The binder covered a mostly helical surface of hemerythrin from an unclassified Hydrogenophaga, where exposed leucines and alanines lay among charged side chains and histidines.

Target sequence: MDNIYEALRESHEVQRKLCRQLVRIKPEDPRAKETFTTLRIELAAHAAAEERFLYAPILLDDLGLKPSRHALSEHHEIDECVEALGEAHEDLKTWPELARKLSHEVHHHLKEEETKFFQLSGKILSDAQKSSLAGKYRRDLKRMRTVVAG

Starting binder: SPKEIIEKIFEENSKGFTVDDLRALILFALDKEEETDSPREVKFLRAYFYVAVEFLVKKYKEEEEQ

Modelled complex:
């Protein structure tokens, strides 16, 4: 039976792969901007779907308030890193440092989420919710990839 | 930025809100995300959600301390 954590981890692995590719590609390689565009779309779509179908249910419980606020602050940091890198798309000297910073923030967030936040959410969510939220997240992720790419 | 604009609105208007009011605002933002069809709308509503949760946690701490 599918569950929300398996669904989220699938996107997390896509993000890790794209981050690894992003930091290895030379800035002057046209694949750098292509990889960044794919990563930007995945990050934004994942965050929107995750906020809606994991964080929102969690924050309705008092135990979930502080952890959800912390997770959202990390989403915000990633968003700022994405914006900074996008603004540097013609700056070959600045690009590698900003790409590494984005990759670092993503890896930090994903590790903390998979080790701490998922454990906390498991105490709040019922088994039925873990299953039903997986389908909702997957449908919204697919929709959001299109919307965010727009 | 959208976040800064939303923060100012919440700073000026949220002091009368309860924890339940702020949760209701978050649920409203989630409903609007289902209706979004542009990157700009998604970015705005995500910023709104983030700011609303910051104020929710702040309000919860204030009520807990009283």
């Amino acid at each position: 039976m599918d569950n929300i954590y398996e669904a989220l981890r699938e996107s997390h692995e896509v993000q890790r792969k794209l981050c690894r590719q992003l930091v290895r590609i030379k800035p002057e390689d046209p694949r750098a901007k292509e990889t960044f565009t794919t990563l930007r779309i995945e990050l934004a779509a994942h965050a929107a779907a995750e906020e809606r179908f994991l964080y929102a249910p969690i924050l309705l419980d008092d135990l979930g308030l502080k952890p959800s606020r912390h997770a959202l602050s990390e989403h915000h940091e990633i968003d700022e890193c994405v914006e900074a890198l996008g603004e540097a798309h013609e700056d070959l000297k600045t690009w590698p440092e900003l790409a590494r910073k984005l990759s670092h923030e993503v890896h930090h967030h994903l590790k903390e989420e998979e080790t701490k936040f998922f454990q906390l959410s498991g105490k709040i969510l019922s088994d039925a919710q873990k299953s039903s939220l997986a389908g909702k997240y997957r449908r919204d992720l697919k929709r959001m990839r299109t919307v965010v790419a727009g | 930025s959208p976040k800064e604009i939303i923060e100012k609105i919440f700073e000026e208007n949220s002091k009368g809100f309860t924890v339940d009011d702020l949760r209701a605002l978050i649920l409203f933002a989630l409903d609007k995300e289902e209706e979004t069809d542009s990157p700009r709308e998604v970015k705005f509503l995500r910023a709104y959600f983030y700011v609303a949760v910051e104020f929710l946690v702040k309000k919860y701490k204030e009520e807990e301390e009283q």

All structures and binding outcomes here were computed, and none was measured.

The binder's third helix ran along target Leu65, Arg69, Leu72 and His76, while its second helix faced target Arg52, Leu59 and Leu60. Each round edited the binder's parent sequence, the best design up to that point.

## Round 1: positions 36 and 50

Thr36Ser/Tyr50His left predicted binding about unchanged. Loop residue 36 kept its hydrogen bond to target Arg143, which used the backbone and so needed no particular side chain. In helix 3, Tyr50 had rested against target Leu72, Ser73 and His76. Histidine gave up Ser73 but reached His75 and hydrogen-bonded to Glu51, apparently an even trade. Neither edit was kept.

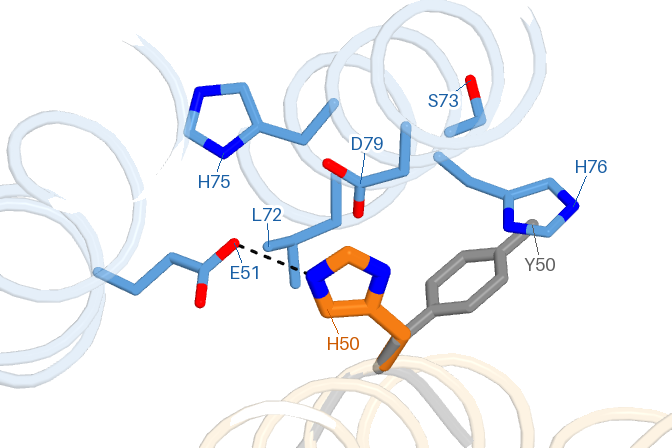
Tyr50His near target Glu51, Leu72, His75 and His76, with the old side chain gray, the new one orange and target residues blue. Each close-up shows one of several predicted models, with close polar atoms joined by dashes; the text counts only contacts that most of the models share.

## Round 2: positions 23 and 60

Arg23Ile/Tyr60Trp ranked better and became the parent sequence. Arg23, in helix 2, had formed a salt bridge with target Asp62, hydrogen-bonded to the Leu59 backbone and touched Leu60; isoleucine only grazed Leu60. Tyr60 had hydrogen-bonded to target Asp62 and touched Leu65, whereas tryptophan simply lay against Asp62. This leucine-rich edge may suit nonpolar side chains, but the lost contacts did not explain the gain.

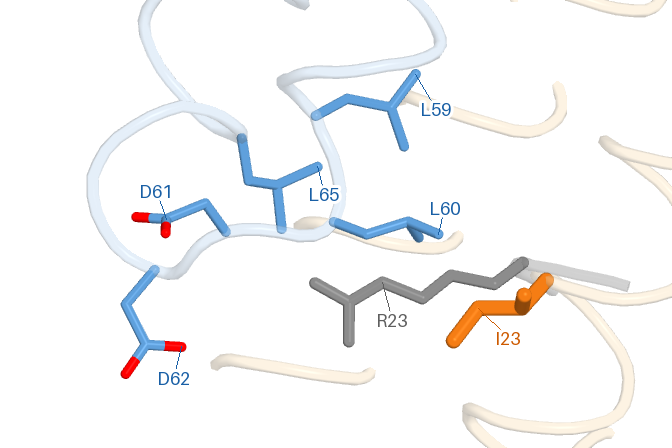
Arg23Ile beside target Leu59, Leu60 and Asp62.

## Round 3: positions 23, 46 and 54

With Ile23Phe/Arg46Met/Glu54Ser, computed binding fell sharply, and no reliable complex emerged. In helix 3, Arg46 had bridged target Glu51 and Asp79, and Glu54 had paired with target Arg69. Neutral replacements could form none of these salt bridges, a plausible cause, though the bulkier Phe23 may also have contributed.

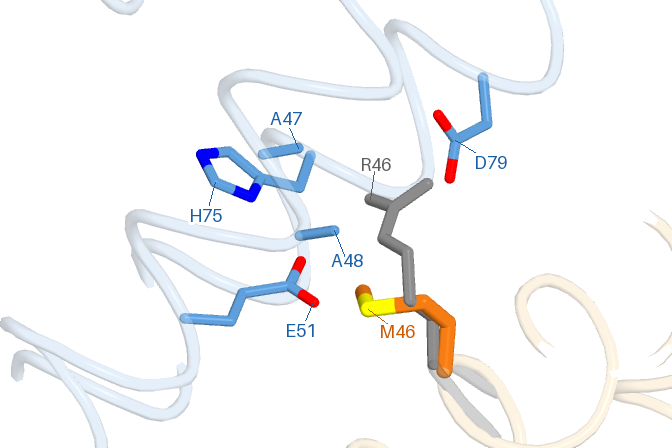
Arg46Met laid onto the earlier pose, near target Ala48, Glu51 and Asp79.

## Round 4: positions 50 and 61

Tyr50His/Lys61Glu ranked level with the parent sequence and was set aside. His50 again hydrogen-bonded to target Glu51. Late in helix 3, Lys61 had lacked a steady partner, while glutamate formed a salt bridge with target Lys66. Binder Leu30 and Phe49 lost touch with target Ala56, perhaps offsetting the new pairing.

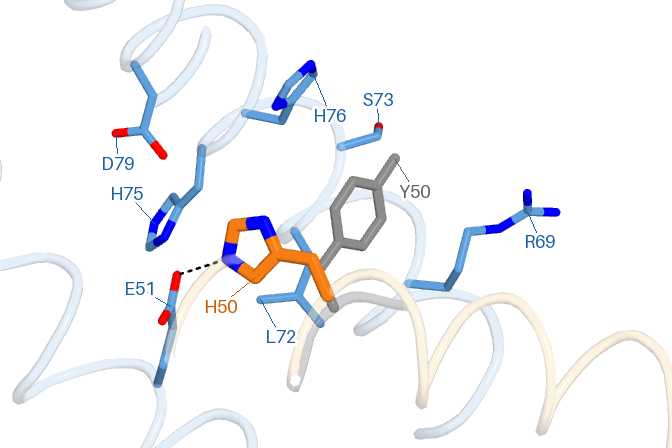
Tyr50His among target Glu51, Leu72, His75 and His76.

## Round 5: positions 42 and 50

Predicted binding was far weaker for Val42Ala/Tyr50Phe, which could not be placed with confidence. Val42, early in helix 3, had made a hydrophobic contact with target Met144 that alanine might be too short to keep. Phe50 retained a ring but lacked tyrosine's hydroxyl. The two effects could not be separated.

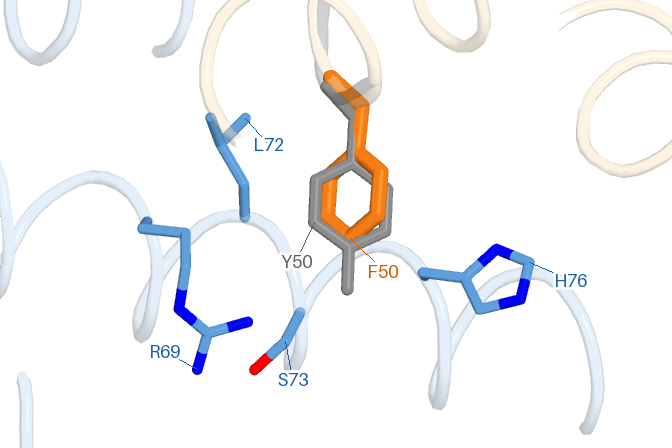
Tyr50Phe laid onto the earlier pose, near target Leu72, Ser73 and His76.

## Round 6: positions 26, 34 and 57

Ile26Thr/Glu34Arg/Val57Leu underperformed badly in silico. In helix 2, Thr26 lost isoleucine's light contact with target Leu59, and Arg34 put a positive charge against target Arg52, where glutamate had made a salt bridge. The binder shifted: Leu57 met target Ser73 and His76 instead of valine's partners Leu65, Lys66 and Arg69, and binder Arg46 lost target Asp79. Charge repulsion or the larger residue at 57 could have displaced it.

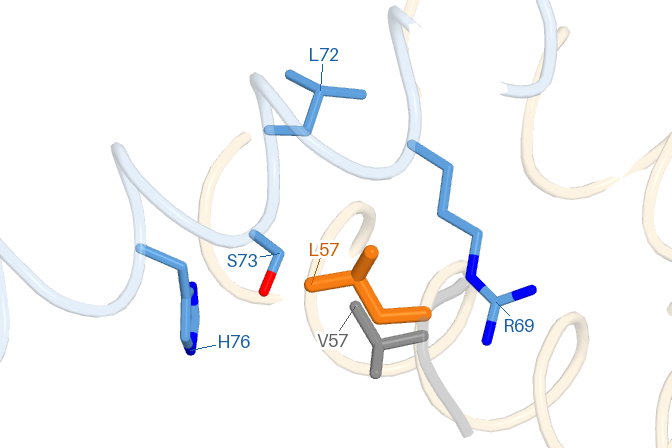
Val57Leu with the old binder laid onto the new pose, near target Arg69, Ser73 and His76.

## Round 7: positions 34 and 39

Glu34Tyr/Pro39Leu ranked much worse. Tyr34 touched target Arg52 and Asp140 and kept the backbone hydrogen bond to Arg143, but lost the Arg52 salt bridge. Binder Leu30 and Glu33 also stopped nestling against that arginine. Leu39 reached target Val148, which proline had only brushed, but removing a proline suited to starting helix 3 may have had a cost.

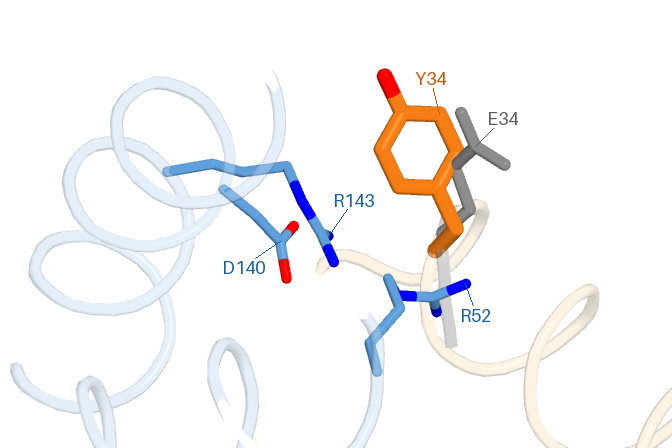
Glu34Tyr beside target Arg52, Asp140 and Arg143.

## Round 8: positions 38, 46 and 56

Computed binding dropped steeply with Ser38Lys/Arg46Tyr/Leu56Thr, leaving no dependable pose. Loop residue Ser38 had only skimmed target Val147. Tyr46 removed the charge facing target Glu51 and Asp79, and Thr56 put a smaller, polar group where leucine had met target Leu65. As in round 3, losing Arg46 was a likely but unproven cause.

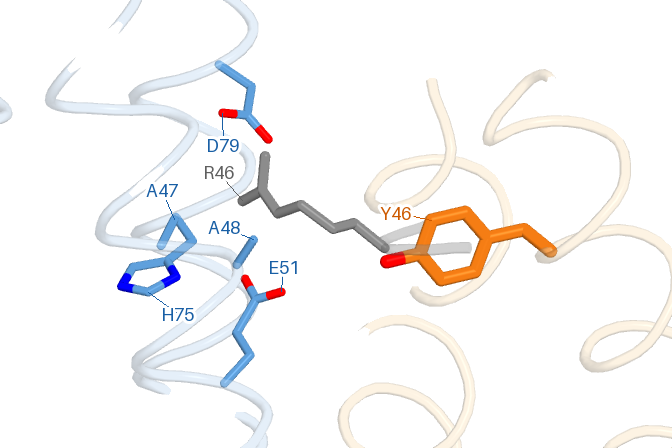
Arg46Tyr laid onto the earlier pose, near target Ala48, Glu51 and Asp79.

## Round 9: positions 30, 37 and 39

Leu30Pro/Asp37Glu/Pro39Glu gave much weaker predicted binding. Glu37 and Glu39 replaced residues with marginal contacts and gained salt bridges to target Arg143 and Arg40, respectively. However, Pro30 scarcely reached target Arg52, where leucine had lain against both Arg52 and Ala56. Proline lacks the backbone NH a helix needs and probably distorted helix 2, consistent with binder Glu33 losing its hold on target Arg52 and Arg143.

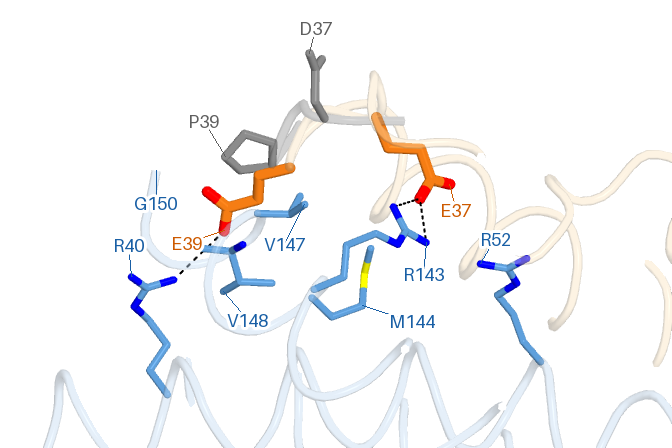
Pro39Glu and Asp37Glu near target Arg40, Arg143 and Val148.

## Round 10: positions 3 and 39

Lys3Met/Pro39Thr ranked worse. In helix 1, Met3 touched target His76 just as lysine had. Thr39 added a hydrogen bond to the backbone of target Val147 and sat closer to Val148. These contacts did not account for the decline, although Pro39 had again been removed.

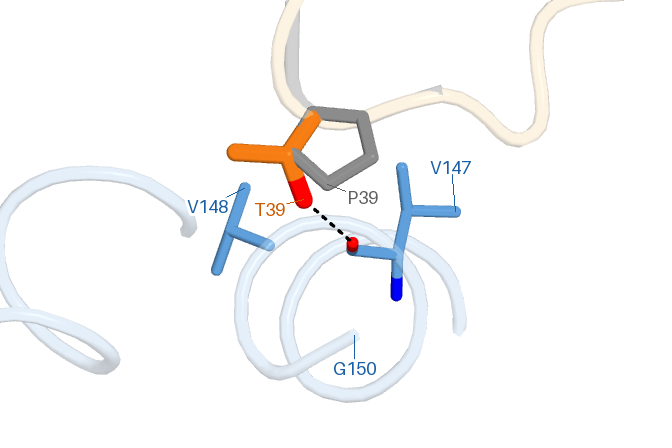
Pro39Thr beside target Val147, Val148 and Gly150.

## Round 11: positions 42 and 54

Val42Ala/Glu54Tyr fell far behind the parent sequence in silico, with no trustworthy placement. Ala42 shortened the side chain facing target Met144, and Tyr54 removed the charge paired with target Arg69. Both Val42Ala variants had now fared poorly, though each carried another suspect edit.

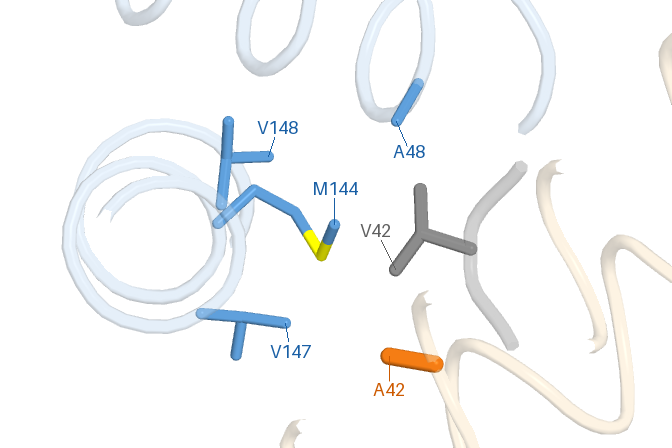
Val42Ala near target Ala48, Met144, Val147 and Val148.

## Round 12: positions 3, 30 and 35

Lys3Arg/Leu30Ala/Glu35Lys made little difference to computed binding and was not kept. Arg3 added a hydrogen bond to target His76, and residue 35 remained at the fringe of target Arg143. Ala30 lost target Ala56 but still touched Arg52, while binder Glu34 lost its salt bridge there. Position 30 thus seemed to tolerate a small, helix-friendly residue.

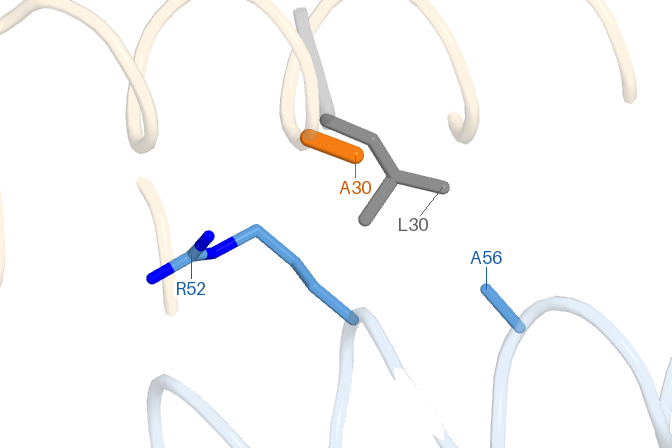
Leu30Ala beside target Arg52 and Ala56.

## Round 13: positions 50, 56 and 57

Predicted binding went down heavily with Tyr50Arg/Leu56Ile/Val57Ile. Both isoleucines kept their predecessors' partners around target Leu65, and Arg50 retained target Leu72 and His76, losing Ser73. So small a change in contacts hardly explained the result; a flexible, charged chain may have fitted less well than a ring.

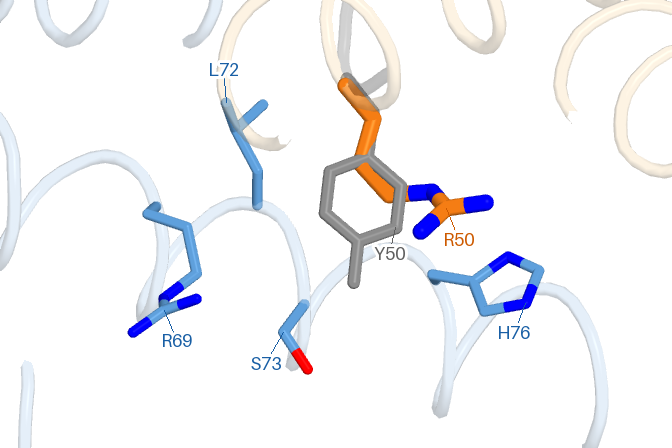
Tyr50Arg near target Arg69, Leu72, Ser73 and His76.

## Round 14: positions 34, 50 and 57

Glu34Trp/Tyr50Asp/Val57Met ranked far worse. Trp34 spread over target Arg52, Phe53, Arg139 and Asp140 without glutamate's salt bridge, and the short Asp50 held none of tyrosine's contacts. The binder slid, moving Met57 to target Ser73 and His76 and separating binder Arg46 from target Asp79. This echoed round 6, which had also enlarged both 34 and 57.

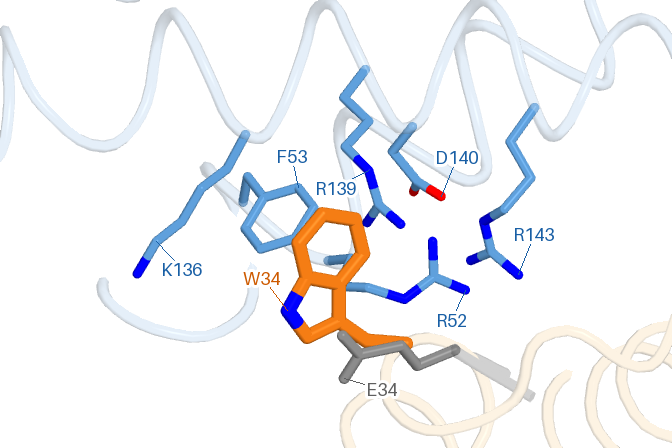
Glu34Trp among target Arg52, Phe53, Arg139 and Asp140.

## Round 15: positions 23 and 53

For Ile23Phe/Val53Asp, predicted binding was much weaker and the pose uncertain. Val53, midway along helix 3, had nestled against target Arg69 and Leu72. Burying a carboxylate beside leucine would probably be costly, even near an arginine. Phe23, facing target Leu60, had also appeared in round 3 and could share the blame.

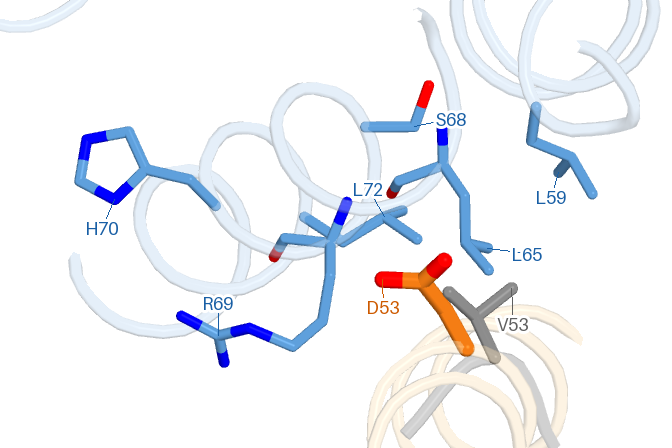
Val53Asp laid onto the earlier pose, near target Leu65, Arg69 and Leu72.

## Round 16: positions 35 and 60

Glu35Leu/Trp60Tyr performed much like the parent sequence in silico and was not adopted. Leu35 stayed peripheral to target Arg143. Tyr60 leaned on target Leu65 rather than Asp62, and binder Glu54 lost its salt bridge to target Arg69. Either ring seemed acceptable at 60, hinting that Ile23 mattered more in round 2.

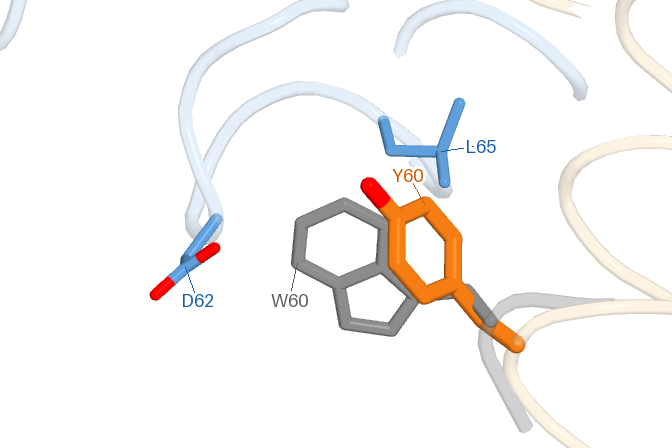
Trp60Tyr beside target Asp62 and Leu65.

## Round 17: positions 30, 54 and 61

Computed binding went up with Leu30Ala/Glu54Asp/Lys61Glu, which became the parent sequence. Ala30 kept target Arg52 but not Ala56, the shorter Asp54 preserved the salt bridge to target Arg69, and Glu61 gained one to target Lys66. Helix 3 now offered acids to both basic residues. Ala30 and Glu61 had each appeared earlier without a net gain, so Asp54 or the combination may have been responsible.

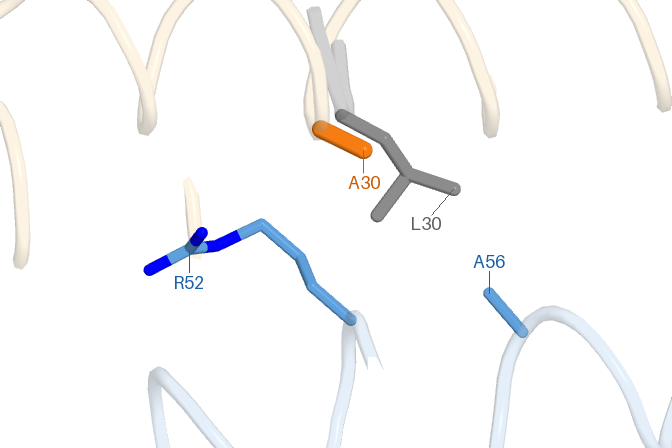
Leu30Ala next to target Arg52 and Ala56.

## Round 18: positions 3 and 50

Lys3Arg/Tyr50His ranked about the same, so the parent sequence stood. Arg3 hydrogen-bonded to target His76 and His50 to target Glu51, while binder Asp54 sat less snugly against target Arg69. Once more, these extra hydrogen bonds brought no predicted advantage.

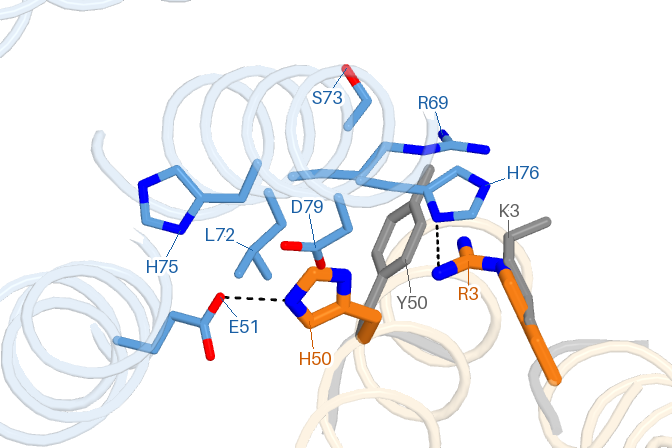
Tyr50His and Lys3Arg near target Glu51, Leu72, His75 and His76.

## What the predictions favored

The best design came from round 17 and carried Arg23Ile/Leu30Ala/Glu54Asp/Tyr60Trp/Lys61Glu. It ranked better than the start, with a confidently modelled interface.

Final binder: SPKEIIEKIFEENSKGFTVDDLIALILFAADKEEETDSPREVKFLRAYFYVAVDFLVKKWEEEEEQ

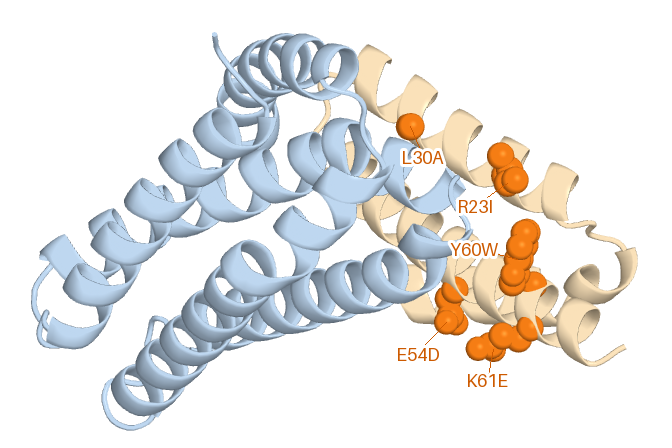
The final complex, with the target pale blue, the binder pale orange and side chains that differ from the start as orange spheres.

Since edits came in groups, preferences at single positions remained inferences. Helix 3 carried most of the interface. The predictions favored nonpolar residues along it: Val42 against target Met144, Phe49 and Val53 against target Leu72, and Leu56 and Val57 against target Leu65. Position 50 accepted tyrosine or histidine, and position 60 tryptophan or tyrosine.

Around these, the favored design matched charges: binder Arg46 with target Glu51 and Asp79, Lys43 with target Glu83, and acids at 54 and 61 with target Arg69 and Lys66. On helix 2, it placed isoleucine at 23 against target Leu60, and Ala30 and Glu33 against target Arg52.

The predictions disfavored variants that removed Arg46, Pro39 or the acid at 54, shrank Val42, enlarged 34 or 57, or introduced Phe23, Pro30, Asp53, or phenylalanine, arginine or aspartate at 50. New contacts at the rim did not make up for such changes.